# Single substitutions in a minibinder against a DUF4433 protein

The target was a DUF4433 domain-containing protein from Bacillales. Its binding site consisted of strands bearing aromatic and aliphatic side chains, bordered by helices and loops that included charged residues.

Target sequence: MRLYHFSEDPNIQAFTPRQLPYRLHEPAMVWAIDEWHAYHYYFPRDCPRVCFWPAPTTSEADRERFFGLSGTHRVIAVESGWLDRIRDAAVFRYEFDTRNFEVYAKDAGYYIAKQEVVPLRVERVGDCLGGMAEAGIEVRITPSLQRLREAIPASSVNFSMIRMSNARTEMEG

The starting design was a helical minibinder of 67 residues that faced the site mainly through helix 2, helix 3 and the loop between them.

Starting sequence: GKTAEELIEEAEELIEKAKGIDTEEARKARKAFKNIAAMFKTGEFDDKTIAEFLENIVSKLKKLLYG

Computed backbone of the complex, before any changes:
């Protein structure tokens, strides 16, 4: 198993545990994403995205609604206003030794360490869109994420929604 | 209104009370909470967005438990 952390900073020597801003009674942590979910971070940090895929428990209605015309089992949707920034992104993938990490949310692919960790290596992600396409991911470019933001959490699909505070709050024609 | 932290604590309590319920609605609510809570812990949501999603989840859990 491989664990990663993504950053626009190419020069991170070590990752120090940080306190979550809303849950001060929890320990400070370094978080990592597993290899399967890593593509959800093939974006500039602030890029809003909705990632969704079927689970074994996803209803047939939701499979048809969300994947019925898709040739894939994973969709990552972004807003069209971010396309140029995605193409130009300098995103760096830091790889960790898994021995210092424990599972935090397995279905979302999150792992944590409660101590400082030094990455094994760093690589620039050269072609974010190309990497997702080669992995068989449907990249959906849409004017607004608002309908997905509302529908996906109410459904039976697996999902991650990242940086949604930066998403458009209205549909515009 | 309730803070995101208050809503997370409320949802955790309701999920524990509902752990024996195995309907499609219960599975959806638990899955949505698990996913949103994980993303919240990474700092990927603002407080307003979290509160909106969590209020919906809490409402569904209360309906499952109390009708």
């Amino acid at each position: 198993m491989r664990l990663y952390h993504f950053s626009e900073d190419p020069n991170i020597q070590a990752f120090t545990p940080r306190q979550l801003p809303y849950r001060l009674h929890e320990p400070a942590m370094v978080w990592a994403i597993d290899e399967w979910h890593a593509y959800h971070y093939y974006f500039p940090r602030d890029c809003p995205r909705v990632c969704f895929w079927p689970a074994p428990t996803t209803s047939e209605a939701d499979r048809e609604r969300f994947f019925g015309l898709s040739g894939t089992h994973r969709v990552i949707a972004v807003e069209s206003g971010w396309l140029d920034r995605i193409r130009d992104a300098a995103v760096f993938r830091y790889e960790f030794d898994t021995r210092n990490f424990e599972v935090y949310a397995k279905d979302a692919g999150y792992y944590i360490a409660k101590q400082e960790v030094v990455p094994l290596r760093v690589e620039r992600v050269g072609d974010c869109l190309g990497g997702m396409a080669e992995a068989g991911i449907e990249v959906r470019i849409t004017p607004s994420l608002q309908r997905l933001r509302e529908a996906i959490p109410a459904s039976s699909v697996n999902f991650s929604m990242i940086r949604m505070s930066n998403a458009r709050t209205e549909m515009e024609g | 209104g309730k803070t995101a932290e208050e809503l997370i604590e409320e949802a955790e309590e309701l999920i524990e009370k509902a752990k024996g319920i195995d309907t499609e609605e219960a599975r959806k609510a638990r899955k949505a909470f698990k996913n949103i809570a994980a993303m919240f812990k990474t700092g990927e949501f603002d407080d307003k967005t979290i509160a909106e999603f969590l209020e919906n989840i809490v409402s569904k859990l209360k309906k499952l438990l109390y009708g």

All structures and binding effects described here were computed, not measured. Each variant was ranked against the running best, and a substitution was carried forward only where stated.

## 1. K to I at position 41

In the starting design, K41 on binder helix 2 lay against target Y104. Introducing isoleucine greatly increased the predicted affinity, and the variant became the running best.

I41 kept the contact with Y104 and also reached target L20, W31, Y110 and I112. A branched hydrocarbon probably suited this largely nonpolar patch better than a charged lysine, which is costly to shield from water.

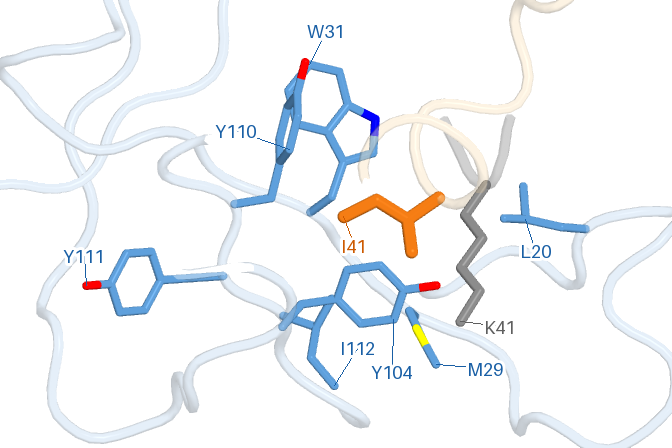
K to I at position 41, with the old side chain in gray, the new one in orange, and target residues including W31, Y104 and Y110 in blue. Each close-up shows one of several predicted models, with close polar atoms joined by dashes; the description keeps to bonds found in a majority of the models.

## 2. T to A at position 42

T42, at the end of binder helix 2, rested on target W31 and Y110. With alanine there, the modelled grip on the target loosened sharply.

A42 still touched both rings, so the identity of its partners did not explain the loss. Threonine's additional methyl and hydroxyl groups may have given a closer fit.

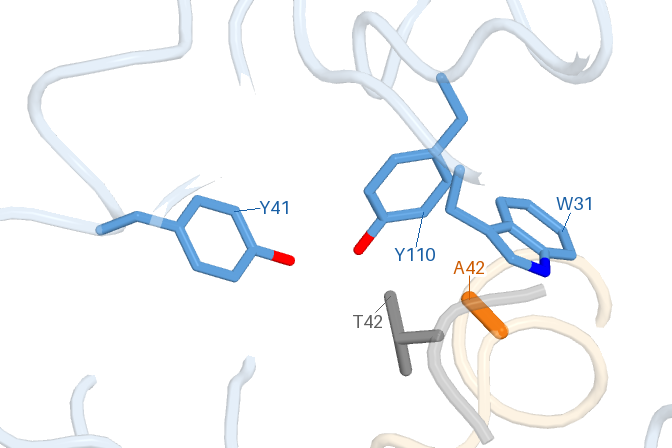
T to A at position 42, beside target W31, Y41 and Y110.

## 3. F to A at position 45

In the running best, F45 in the binder loop contacted target Y22. The alanine substitution was judged a major setback for predicted binding.

A45 lost that contact and only grazed target M161. Removing the ring probably left too little nonpolar surface to fill this part of the interface.

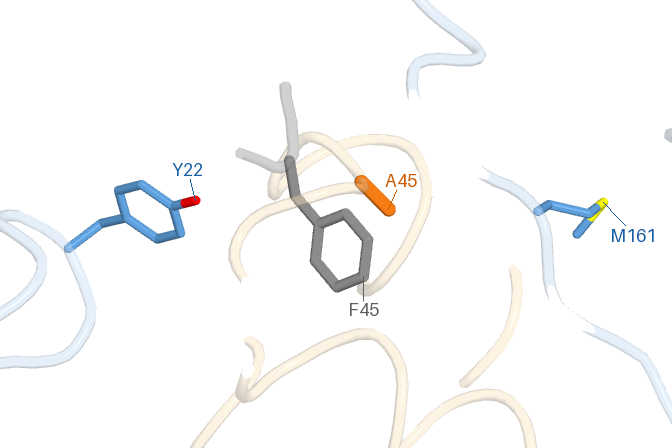
F to A at position 45, with target Y22 and M161.

## 4. F to L at position 45

Binder F45, still against target Y22, was next replaced by leucine. The prediction was that this substitution, if made, would improve binding, and it joined I41 in the running best.

L45 settled against target M161 and M164, while neighbouring binder E44 gained a backbone hydrogen bond to target R163. That bond had also appeared with alanine, so leucine's fit against the methionines was the likelier source of the gain.

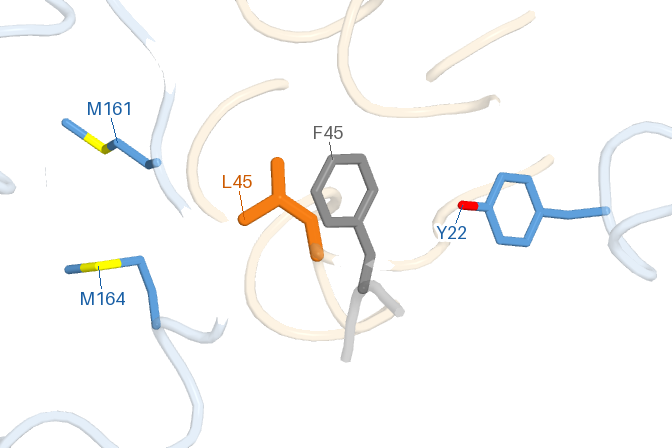
F to L at position 45, with target Y22, M161 and M164.

## 5. T to A at position 42, alongside L45

In the new running best, binder T42 touched target W31 and Y110 and made a backbone hydrogen bond with target R18. The computed verdict on the alanine variant was a severely impaired binder.

The aromatic contacts remained, but the hydrogen bond disappeared. Since alanine had also fared badly in trial 2, where that bond was not at stake, threonine's shape probably mattered in its own right.

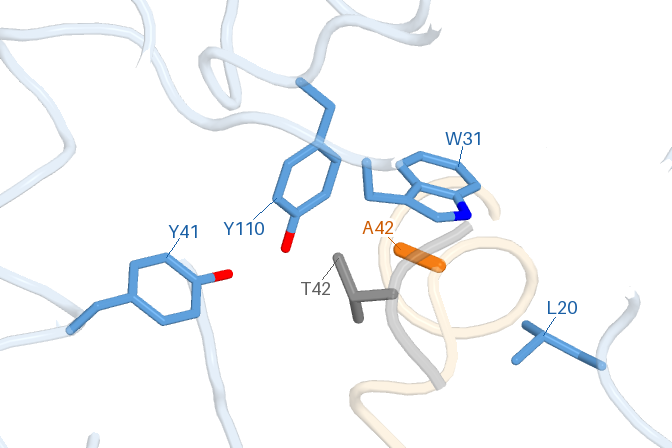
T to A at position 42, among target L20, W31, Y41 and Y110.

## 6. I to K at position 41

I41 on binder helix 2 now sat among target M29, W31, Y104 and I112. Restoring lysine greatly decreased the predicted affinity.

K41 formed a salt bridge with target E26 and retained W31 and Y104, but lost M29 and I112. As the reverse of trial 1, this supported the inference that nonpolar packing was worth more here than a charge pair.

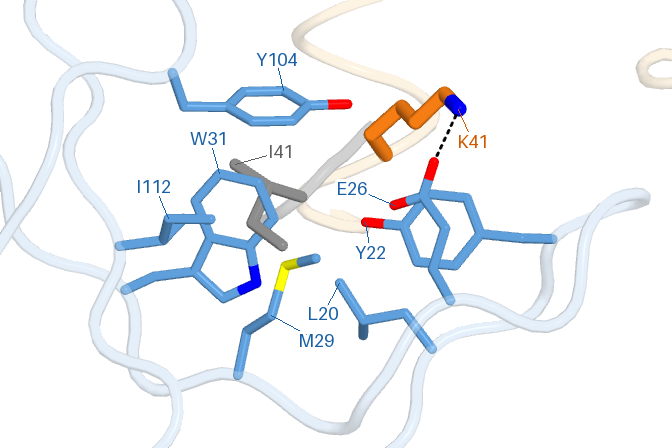
I to K at position 41, with target residues including E26, M29, W31, Y104 and I112.

## 7. T to Y at position 49

T49 on binder helix 3 made only glancing contact with target R149, M164 and S165. The tyrosine variant's predicted hold on the target was much looser.

Y49 pressed against R149 and M164, but binder E44 and D46 lost their contacts with target I162 and S165, respectively. The large ring may have displaced the adjacent binder loop.

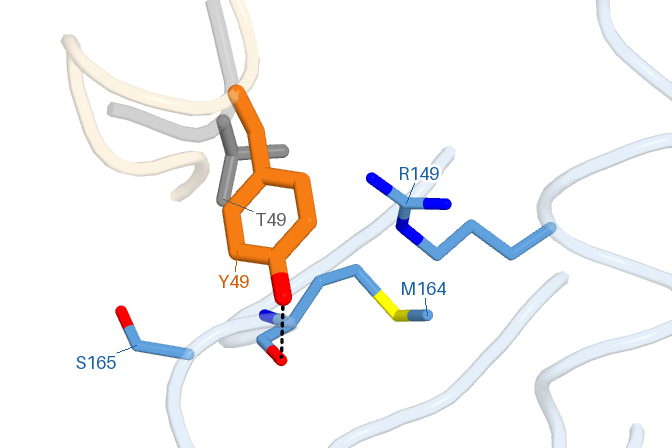
T to Y at position 49, near target R149, M164 and S165.

## 8. A to W at position 38

A38 on binder helix 2 lay just within reach of target Y104, A105, A108 and Y110. Tryptophan counted as a heavy loss for modelled binding.

Despite its size, W38 engaged only A105, and the salt bridge from binder K31 to target D107 was lost. The space probably could not accommodate an indole ring.

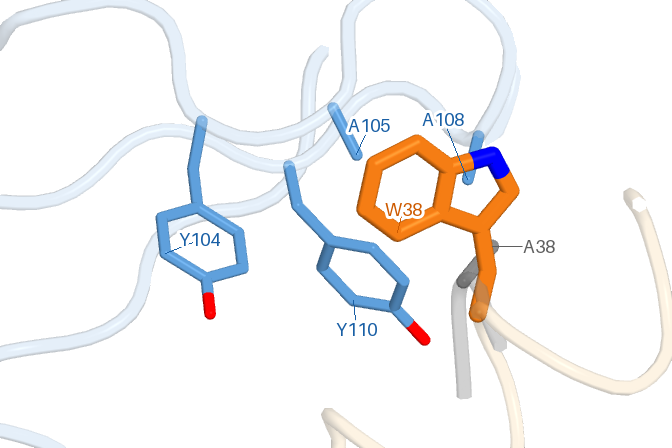
A to W at position 38, facing target Y104, A105, A108 and Y110.

## 9. I to W at position 36

I36 on binder helix 2 leaned on target F159. If tryptophan were placed there, binding would be expected to suffer badly.

W36 still met F159, but the binder shifted on the target, and binder K28 lost its salt bridge with target D62. The added bulk apparently could not fit without moving the helix.

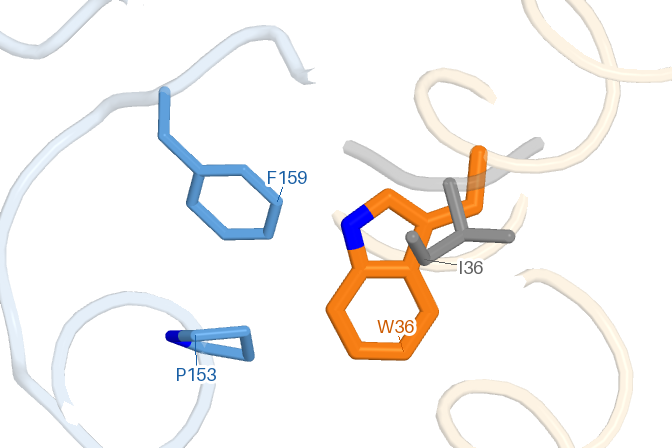
I to W at position 36, beside target P153 and F159.

## 10. F to W at position 53

F53 on binder helix 3 nestled against target R149, P153 and M161. The tryptophan variant was classed as a far poorer binder in the predictions.

W53 kept M161 and reached target M164 but gave up R149 and P153, while binder E44 parted from target Y41 and I162. The site seemed to suit the dimensions of a phenyl ring better than those of a larger aromatic.

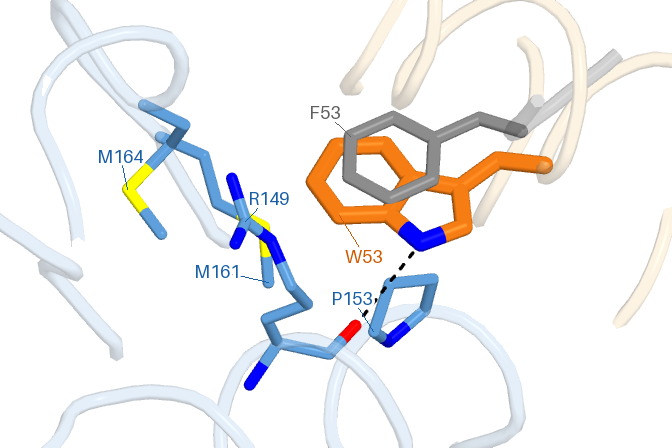
F to W at position 53, with target R149, P153, M161 and M164.

## 11. I to L at position 50

I50 on binder helix 3 touched target Y22. Introducing leucine lowered the computed affinity by a wide margin.

L50 had no lasting contact with the target. The two residues are isomers, so the position of the branch, rather than size, probably determined whether the side chain could meet the tyrosine.

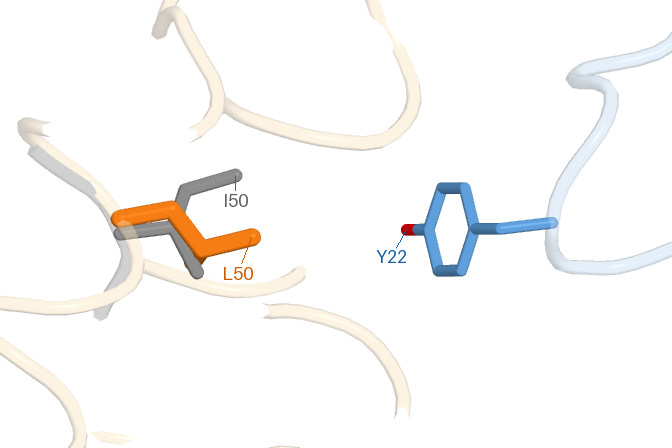
I to L at position 50, near target Y22.

## 12. A to K at position 37

A37 on binder helix 2 only brushed target Y104. With lysine, the predicted grip weakened greatly.

K37 found no stable partner on the target, and salt bridges from binder E12 to target R23 and from binder K28 to target D62 disappeared. The local contacts did not explain so large an effect.

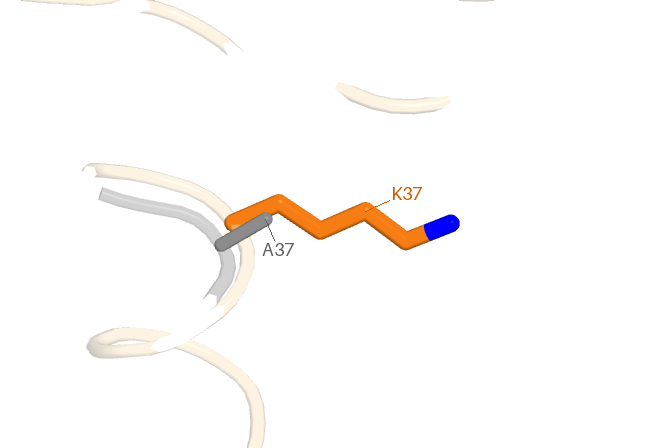
A to K at position 37, with no target residue near enough to be drawn.

## 13. K to Y at position 31

K31 on binder helix 2 formed a salt bridge with target D107 and lay against target N158, to which it was hydrogen bonded. Tyrosine was rated highly unfavorable for predicted binding.

Y31 exchanged these interactions for a contact with target A55. A rigid, neutral ring was probably a poor replacement for a flexible, positively charged side chain at this polar part of the site.

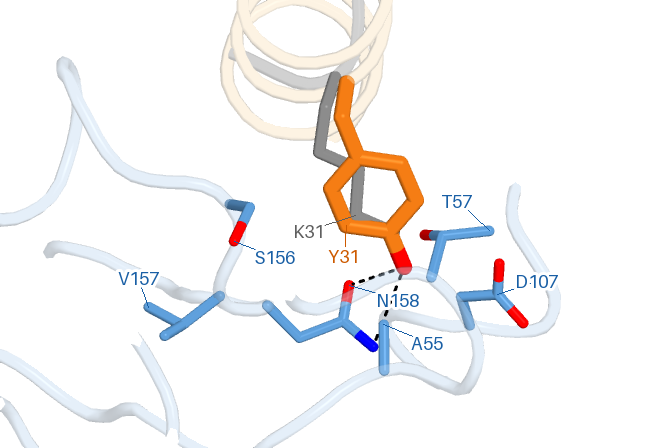
K to Y at position 31, with target residues including A55, D107 and N158.

## 14. E to P at position 44

E44 in the binder loop touched target Y41 and I162, and held target R163 through both a salt bridge and a hydrogen bond between backbones. Modelling indicated that proline, if introduced, would severely compromise binding.

P44 retained only a marginal contact with R163. Proline lacks both the charge and the backbone amide hydrogen, and it restricts loop geometry; any of these could have contributed.

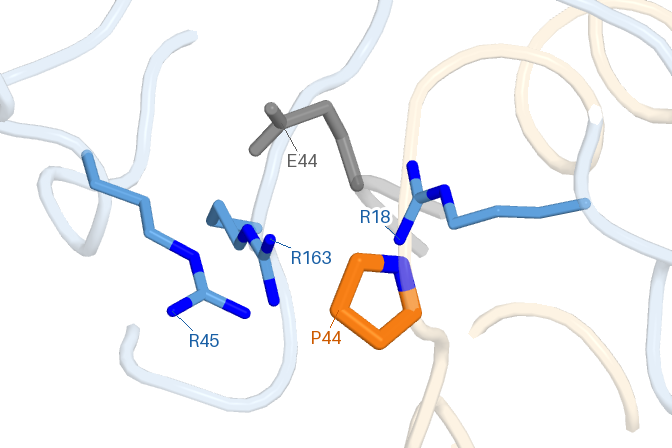
E to P at position 44, with the old binder laid onto the new pose, near target R18, R45 and R163.

## 15. L to Y at position 45

L45 in the binder loop rested on target M161 and M164. The computed verdict on the tyrosine variant was a much weaker binder.

Y45 left the methionines for target Y22, the partner of F45 before trial 4. Taken together, the variants here suggested that a medium aliphatic side chain fitted best, with alanine too small and aromatic rings tending to point elsewhere.

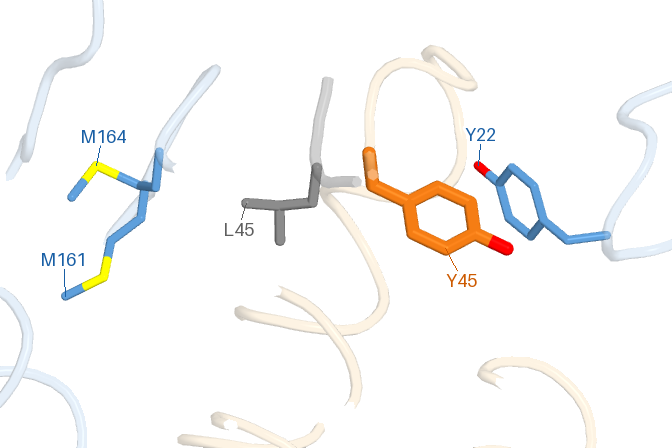
L to Y at position 45, with target Y22, M161 and M164.

## 16. E to D at position 52

E52 on binder helix 3 formed a salt bridge with target R149. Introducing aspartate left the predicted affinity essentially unchanged, and the running best kept E52.

D52 made the same salt bridge, and no other contacts changed. The long, flexible arginine could presumably pair with an acid of either length.

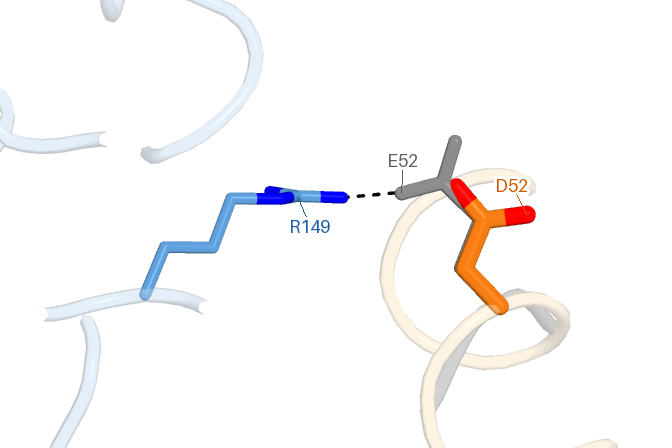
E to D at position 52, opposite target R149.

## 17. I to V at position 36

Binder I36, the helix 2 residue against target F159, was shortened to valine. The modelled grip loosened, though less than with tryptophan.

V36 still touched F159, while contacts elsewhere rearranged and binder I41 lost target I112. With both a smaller and a larger residue disfavored, isoleucine appeared well matched to the available space.

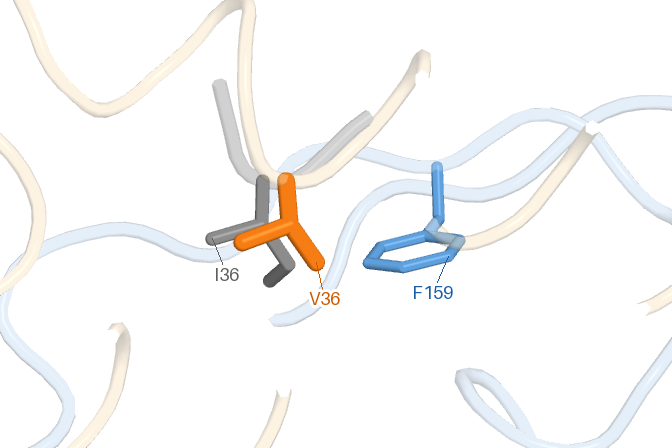
I to V at position 36, against target F159.

## 18. A to F at position 37

A37 on binder helix 2, at the fringe of target Y104, was replaced by phenylalanine. The substitution counted as a loss for predicted binding.

F37 merely skimmed target R23 and Y104, and binder N35 lost its hydrogen bond to the backbone of target V157, as it had with K37. Larger residues here may have disturbed the seating of the helix without gaining a firm contact.

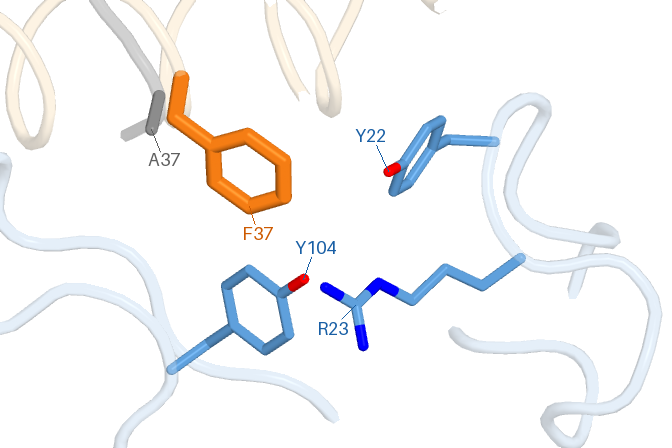
A to F at position 37, near target Y22, R23 and Y104.

## 19. K to R at position 60

K60 on binder helix 3 scarcely reached target A154. If arginine took its place, binding would be expected to improve, and this variant became the running best.

R60 donated a hydrogen bond to the backbone of target P153, and binder A32 came into contact with the same proline. Since the charge was unchanged, the gain probably reflected the reach and hydrogen bonding geometry of the guanidinium group.

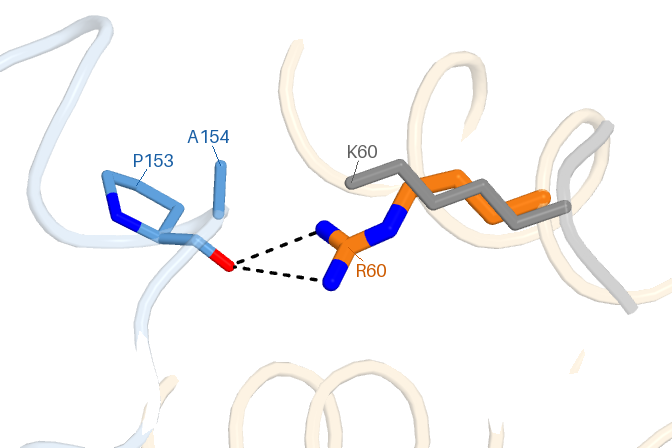
K to R at position 60, beside target P153 and A154.

## The final design and the target's preferences

The best design overall carried K to I at position 41, F to L at position 45 and K to R at position 60. It ranked far above the start in predicted binding, and its interface was modelled with confidence.

Final sequence: GKTAEELIEEAEELIEKAKGIDTEEARKARKAFKNIAAMFITGELDDKTIAEFLENIVSRLKKLLYG

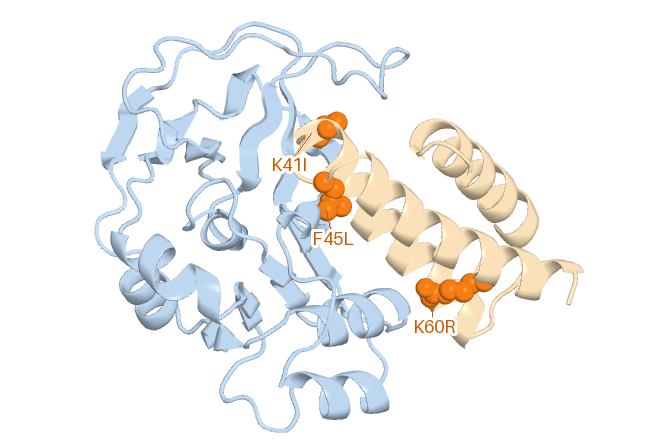
The whole final complex, with the target in pale blue, the binder in pale orange and the side chains that differ from the start as orange spheres.

The predictions favored closely fitted, largely nonpolar contacts. Binder I41 and T42 covered the aromatic patch of target W31, Y104 and Y110. Leucine at binder position 45 suited target M161 and M164, isoleucines at 36 and 50 suited target F159 and Y22, respectively, and phenylalanine at 53 fitted against target R149, P153 and M161.

Around these, the predictions favored polar partners: lysine at binder position 31 near target D107 and N158, glutamate at 44 for target R163, either acid at 52 for target R149, and arginine at 60 for the backbone of target P153. In the binder, they disfavored lysine at 41, tyrosine at 31, proline at 44, leucine at 50, aromatic rings at 45, smaller side chains at 36, 42 and 45, and added bulk at 36, 37, 38, 49 and 53.